Changing an antibody Fv against V-type ATP synthase subunit F

Target, V-type ATP synthase subunit F from Bacillota: MYKIGVIGDRESVLGFKAIGLDVFPCSRSEDAEKVLHRLAKEGYAIIYITEVLASEMIEDIDRYKEEMIPAVITIPGKEGSTGEGMRSVSKAVERAVGADILFGGENR

Starting Fv, numbered sequentially along each chain: VH: EVQLVQSGGGLVKPGGSLRLSCAASGITLSDNAMSWVRQAPGKGLEWVSVIYADGSTYYADSVKGRFTISRDNSKNTLYLQMNSLRAEDTAVYYCARTVFDKITNSPLDYWGQGTLVTVSS VL: DIQMTQSPSSLSASVGDRVTITCRASQSIYMGLNWYQQKPGKAPKLLIYAAEYLQSGVPSRFSGSGSETEFTLTISSLHPDDFATYYCQQDDFNDRLTFGQGTKVEIK

Every structure and every effect on binding described here was computed from a model of the complex, and none was measured.

1. Heavy-chain K102R + light-chain F93Y was predicted to be deleterious relative to the start, which remained the working design. Heavy-chain K102, in CDR-H3, had formed a salt bridge with target D22, and light-chain F93, in CDR-L3, had rested against target K34, V35 and R38. Both changes are conservative on paper, yet the mutant could not be placed reliably on the target, and the cost could not be assigned to either one.

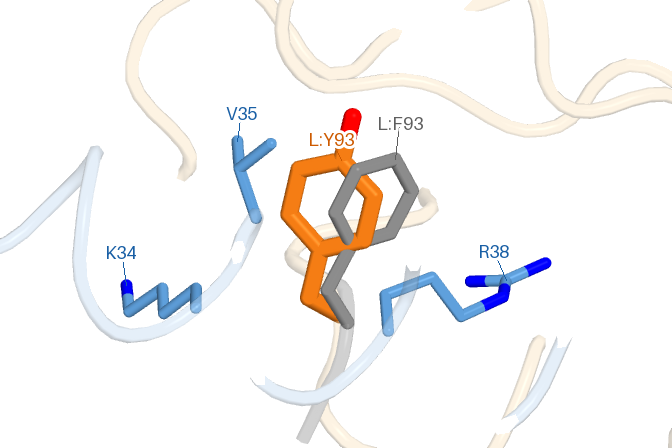
Light-chain F93Y, with the old side chain in gray, the new one in orange, and target K34, V35 and R38 in blue. Only one of the repeated predictions is pictured each time, with dashes for its possible hydrogen bonds; only those that persist from model to model count as bonds in the text.

2. For heavy-chain F100Y + S106D, both in CDR-H3, the predicted effect was negative. F100 had nestled among target F24, R38, L39, E42 and Y44, while S106 had hydrogen-bonded to target R38. The mutant's binding mode was uncertain. A hydroxyl may be awkward to bury in that partly hydrophobic site, or aspartate may lack the geometry to pair with the arginine, but these possibilities were not separated.

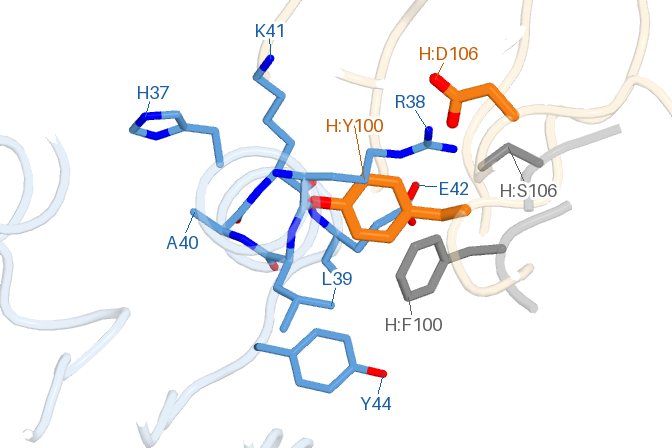
Heavy-chain F100Y + S106D laid onto the earlier pose, near target residues including R38, L39, E42 and Y44.

3. Light-chain D92E + D95W was disfavored by the calculation. These CDR-L3 aspartates had made salt bridges, D92 with target K34 and D95 with target K41. One change lengthened an acid and the other replaced an acid with a bulky ring, so either could have disturbed the charge pairing along this basic helix. No trustworthy pose emerged to show which.

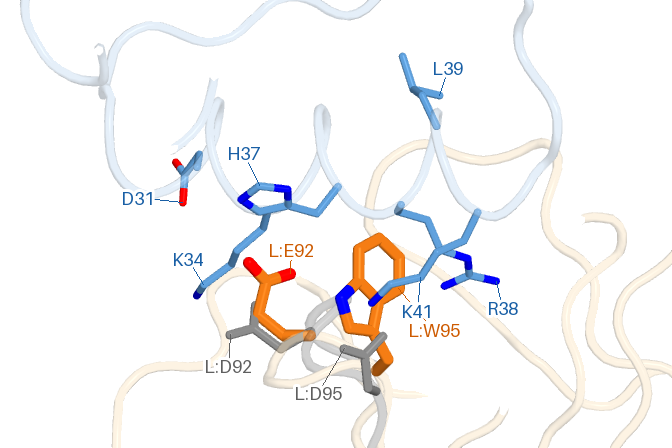
Light-chain D92E + D95W superimposed on the earlier pose, with target residues including K34, R38 and K41.

4. Light-chain D95G alone was expected to reduce affinity. Glycine has no side chain to continue the salt bridge with target K41, and the model could not settle on a placement for the mutant. The missing charge is the simplest inference, and would fit the tryptophan tried here too, although glycine may also have loosened the loop.

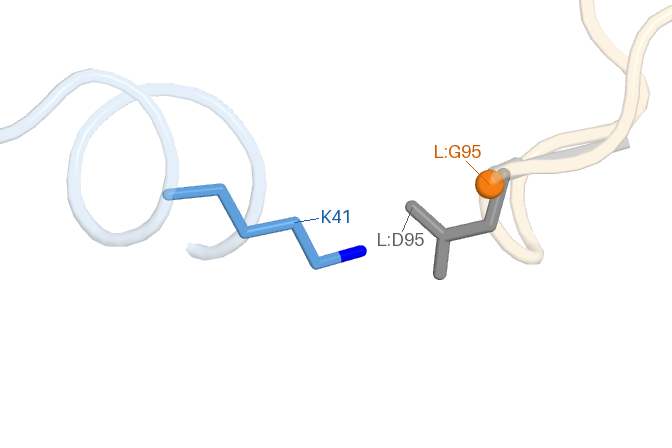
Light-chain D95G laid onto the earlier pose beside target K41.

5. Heavy-chain T98L + light-chain M31F was predicted to be beneficial, and became the working design. Heavy-chain position 98, in CDR-H3, only grazed target R38 before and after. In CDR-L1, methionine had made no consistent contact, whereas light-chain F31 lay against target D31, K34 and V35. A rigid ring covering valine and the hydrocarbon part of lysine is a plausible source of the gain, but neither change was tested alone.

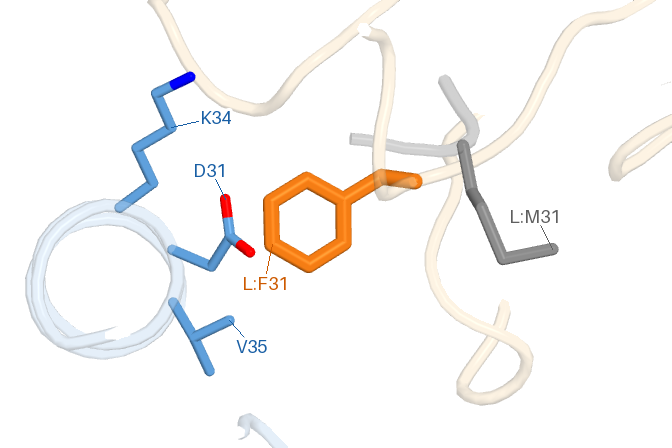
Light-chain M31F with target D31, K34 and V35.

6. The calculation strongly disfavored light-chain F93P. The phenylalanine had covered target K34, V35 and R38, and with proline there was no dependable pose. Proline offers much less surface and restricts the backbone, so it may have both removed this packing and displaced the acidic residues nearby in CDR-L3.

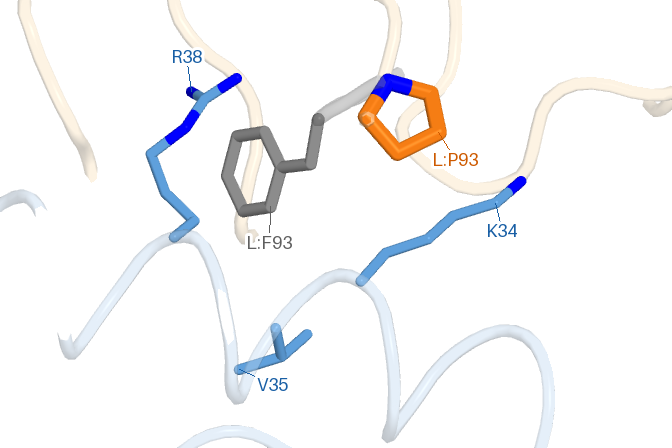
Light-chain F93P beside target K34, V35 and R38.

7. Heavy-chain Y58D had a negative predicted effect. This CDR-H2 tyrosine had leaned on target K41 and hydrogen-bonded to it. Aspartate kept no stable contact with the target, and the salt bridge from light-chain D91 to target R38 disappeared as well. An acid near a lysine sounds attractive, but this one was probably too short to reach.

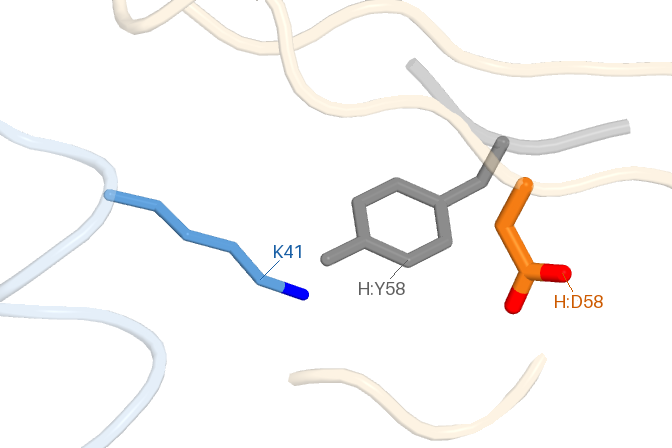
Heavy-chain Y58D and target K41.

8. Heavy-chain F100W + light-chain D91E was expected to reduce affinity sharply. Heavy-chain F100 had occupied the site around target F24 and L39, and light-chain D91, in CDR-L3, had paired with target R38. Each change kept the chemical class while adding size, which suggests a tight fit at one or both positions. The mutant's placement was too uncertain to say more.

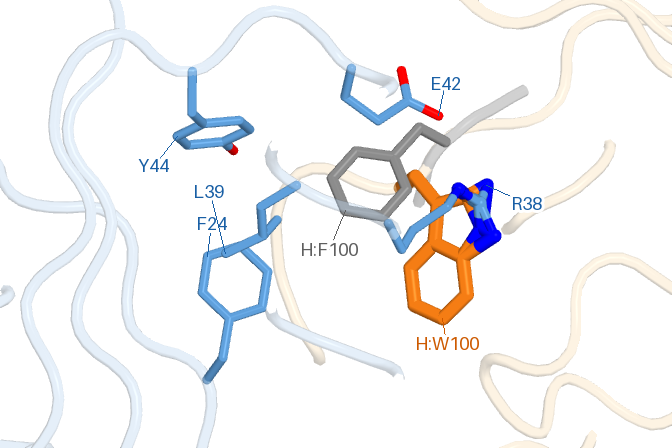
Heavy-chain F100W among target F24, R38, L39, E42 and Y44.

9. Heavy-chain Y52G was predicted to be highly deleterious. The CDR-H2 tyrosine had lain against target R38 and K41, whose long side chains offer good surfaces for an aromatic ring. Glycine yielded no reliable complex, presumably because it took away that support and made the loop more flexible.

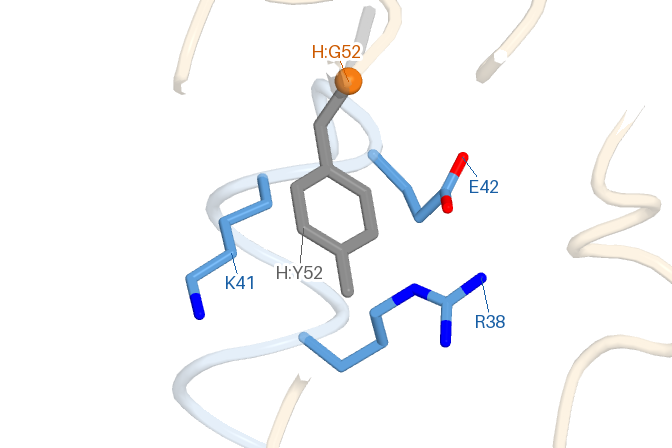
Heavy-chain Y52G overlaid on the earlier pose, with target R38, K41 and E42.

10. For light-chain D92E on its own, the predicted effect was strongly negative. Aspartate had formed a salt bridge with target K34, while the glutamate mutant could not be positioned with confidence. Since the charge was unchanged, side-chain length or the local loop shape probably mattered. This change may therefore also have contributed to the result for mutant 3, though the background differed.

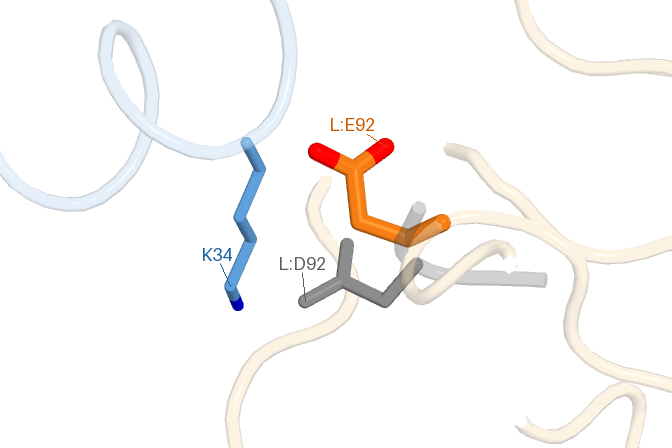
Light-chain D92E laid onto the earlier pose next to target K34.

11. Light-chain Y30S was favored by the calculation and carried forward. The CDR-L1 tyrosine had hydrogen-bonded to the backbone of target P25 and touched target C26 and D31. Serine traded these for a hydrogen bond to target D31. A backbone hydrogen bond between heavy-chain A53 and target K41, present at the start but since lost, also returned. The smaller residue may have let the whole Fv seat better.

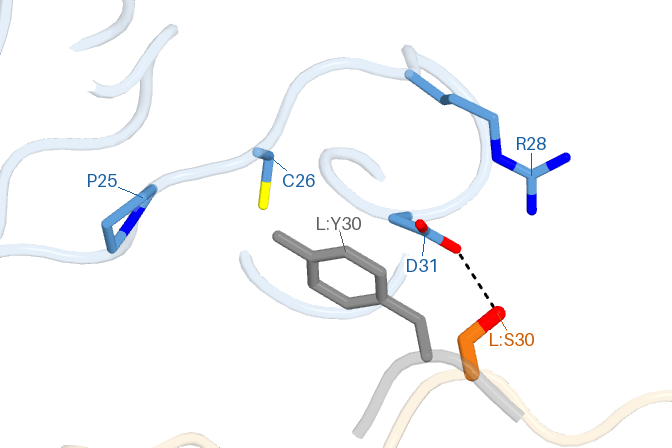
Light-chain Y30S with target P25, C26, R28 and D31.

12. Heavy-chain A33I was expected to reduce affinity. In CDR-H1, alanine had only brushed target E42, and isoleucine pressed against it. Heavy-chain Y52 gained a hydrogen bond to target R38, but heavy-chain A53 lost its backbone bond to target K41. The added contacts evidently did not compensate, perhaps because a branched hydrophobic group crowded the glutamate and shifted CDR-H2.

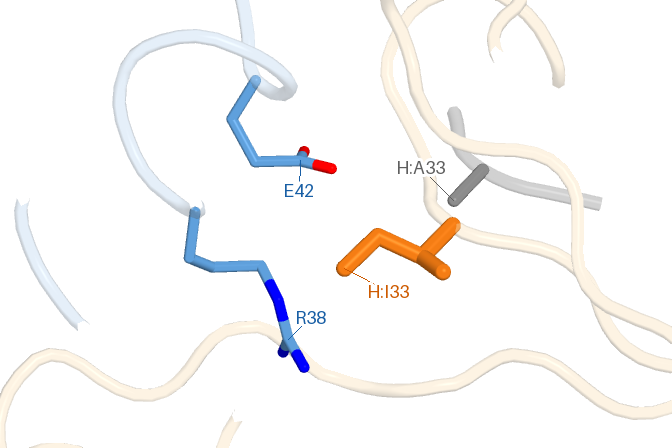
Heavy-chain A33I near target R38 and E42.

13. Light-chain S30R was strongly disfavored in the calculation. Arginine replaced the hydrogen bond to target D31 with a salt bridge, but also brought positive charge close to target R28 and K34. Meanwhile, light-chain F31 lost its contacts with target D31, K34 and V35. Repulsion and the loss of that neighboring packing probably outweighed the new ion pair.

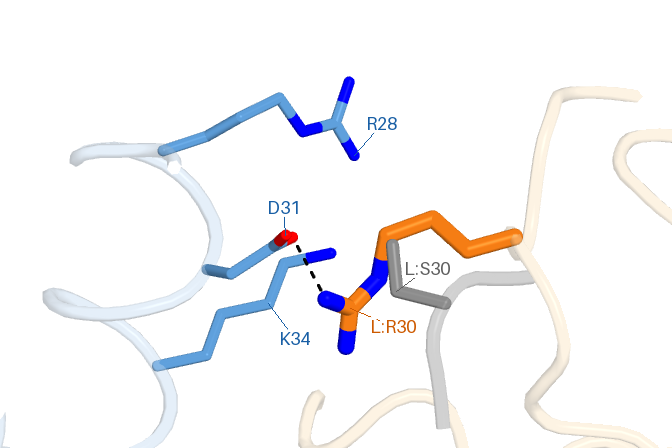
Light-chain S30R with target R28, D31 and K34.

14. Heavy-chain S56Y had a large negative predicted effect. The CDR-H2 serine had made only glancing contact with target K41, and tyrosine found no lasting partner. The backbone hydrogen bond from heavy-chain A53 to target K41 was again lost. That hints at a disturbed loop, although the contacts do not explain the size of the penalty.

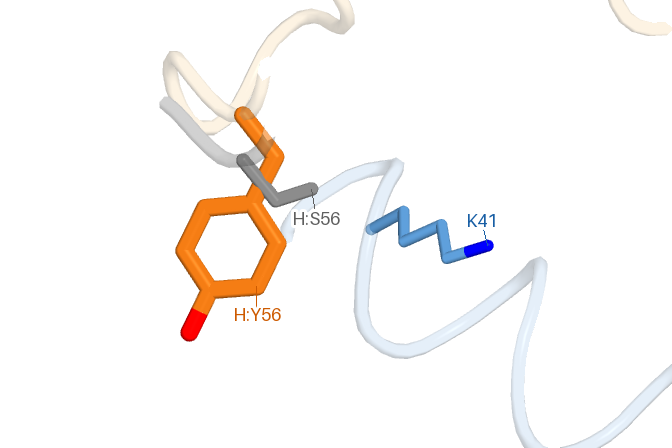
Heavy-chain S56Y beside target K41.

15. Heavy-chain K102E was expected to enhance affinity, and joined the working design. Lysine had paired with target D22, whereas glutamate formed a salt bridge with target K17. The gain came despite the like charge of target D22 nearby and the loss of the hydrogen bond from heavy-chain Y58 to target K41. This patch offers partners of both signs, and the lysine may be the better placed, though the contacts alone do not establish why.

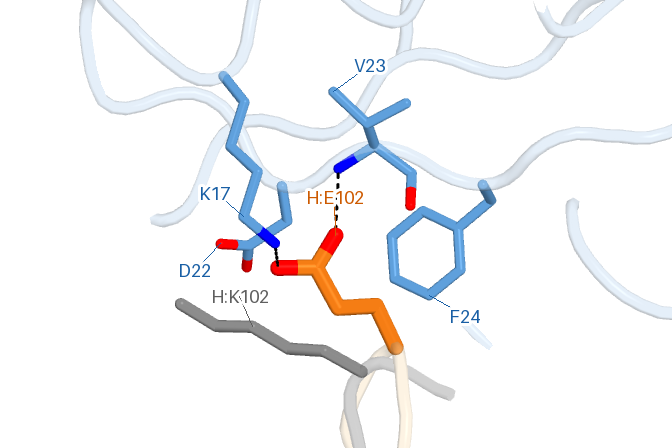
Heavy-chain K102E with target K17, D22, V23 and F24.

16. The predicted effect of heavy-chain T104L was positive, and the change was kept. Threonine at this CDR-H3 position had no persistent contact, while leucine reached target F24 and V35. Covering these hydrophobic side chains with another is a likely reason for the gain, and it apparently outweighed the lost contact between heavy-chain F100 and target Y44.

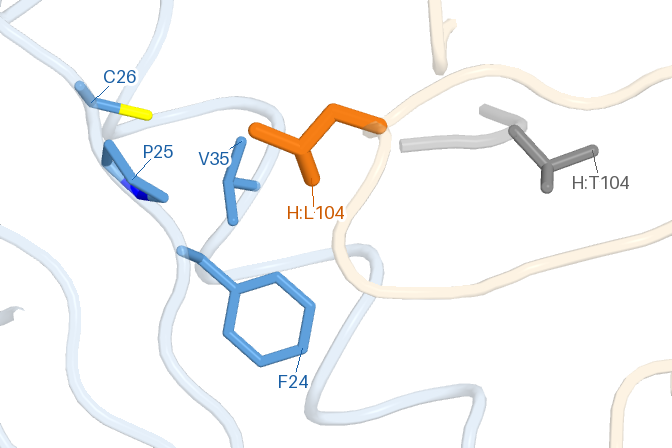
Heavy-chain T104L, with the old binder laid onto the new pose, near target F24, P25, C26 and V35.

17. Light-chain D91L was predicted to be severely deleterious. Aspartate had made a salt bridge with target R38, which leucine scarcely reached. Light-chain D92 also lost its bridge to target K34, and heavy-chain E102 lost a hydrogen bond to the backbone of target V23. Relief of that glutamate's close approach to target D22, and renewed contact of heavy-chain F100 with target Y44, did not make up for this. The aspartate probably helps align the wider interface.

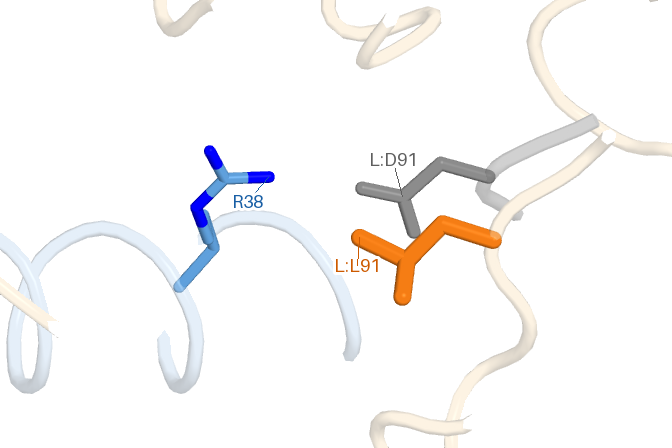
Light-chain D91L and target R38.

18. Heavy-chain D54S was predicted to be about neutral, so the working design kept aspartate. Both residues touched target K41 and made a backbone-to-backbone hydrogen bond with it. Serine added a hydrogen bond to that same backbone, while heavy-chain E102 lost both its bond to target V23 and its proximity to target D22. This CDR-H2 position seems to rely more on its main chain than on its charge.

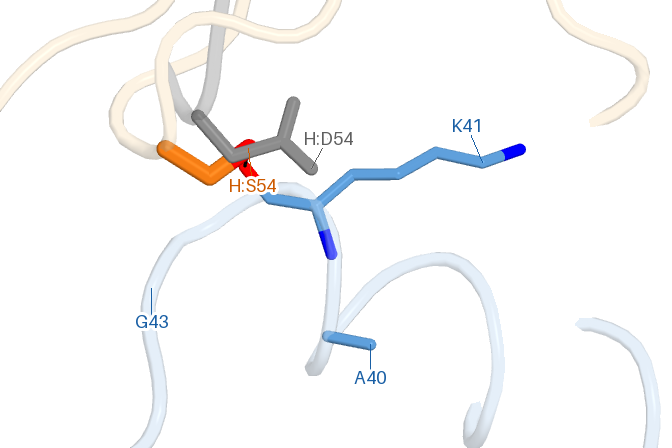
Heavy-chain D54S with target A40, K41 and G43.

The best design was mutant 16, carrying heavy-chain T98L + K102E + T104L and light-chain Y30S + M31F. The calculation favored it far above the start, and its interface was modelled with confidence.

Final Fv: VH: EVQLVQSGGGLVKPGGSLRLSCAASGITLSDNAMSWVRQAPGKGLEWVSVIYADGSTYYADSVKGRFTISRDNSKNTLYLQMNSLRAEDTAVYYCARLVFDEILNSPLDYWGQGTLVTVSS VL: DIQMTQSPSSLSASVGDRVTITCRASQSISFGLNWYQQKPGKAPKLLIYAAEYLQSGVPSRFSGSGSETEFTLTISSLHPDDFATYYCQQDDFNDRLTFGQGTKVEIK

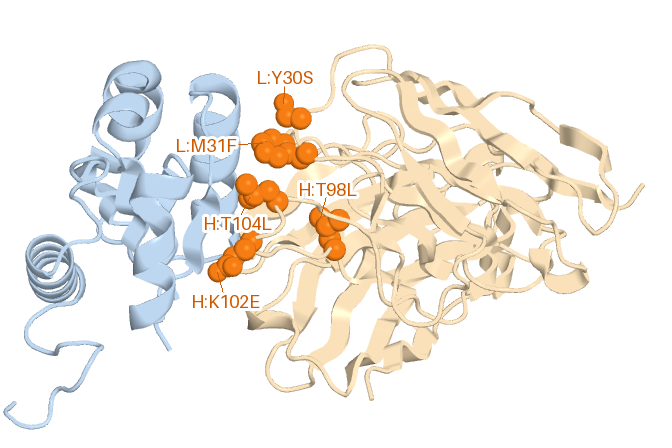
The whole final complex, with the target in pale blue, the binder in pale orange and the side chains that differ from the start as orange spheres.

Against this target, the predictions favor a binder that meets the basic helix with both acids and aromatic rings. Light-chain D91, D92 and D95 paired with target R38, K34 and K41, respectively, and at light-chain position 92 even glutamate was a poor substitute. Heavy-chain Y52 and Y58 and light-chain F31 and F93 supplied rings along the same helix, while heavy-chain S106 hydrogen-bonded to target R38.

Beside that helix, the predictions favor hydrophobic cover for target F24, V35 and L39, provided by heavy-chain F100 and L104. They also prefer glutamate at heavy-chain 102, within reach of target K17, and a small polar residue at light-chain 30, facing target D31. Heavy-chain A53 and D54 held the backbone of target K41, with position 54 also accepting serine.

The changes to avoid, on these predictions, are removing the CDR-L3 acids, stripping the rings from heavy-chain 52 and 58 or light-chain 93, and placing a positive charge near target R28 and K34. Added bulk at heavy-chain 33 or 56 was also disfavored, and in both cases came with the loss of a backbone hydrogen bond to target K41.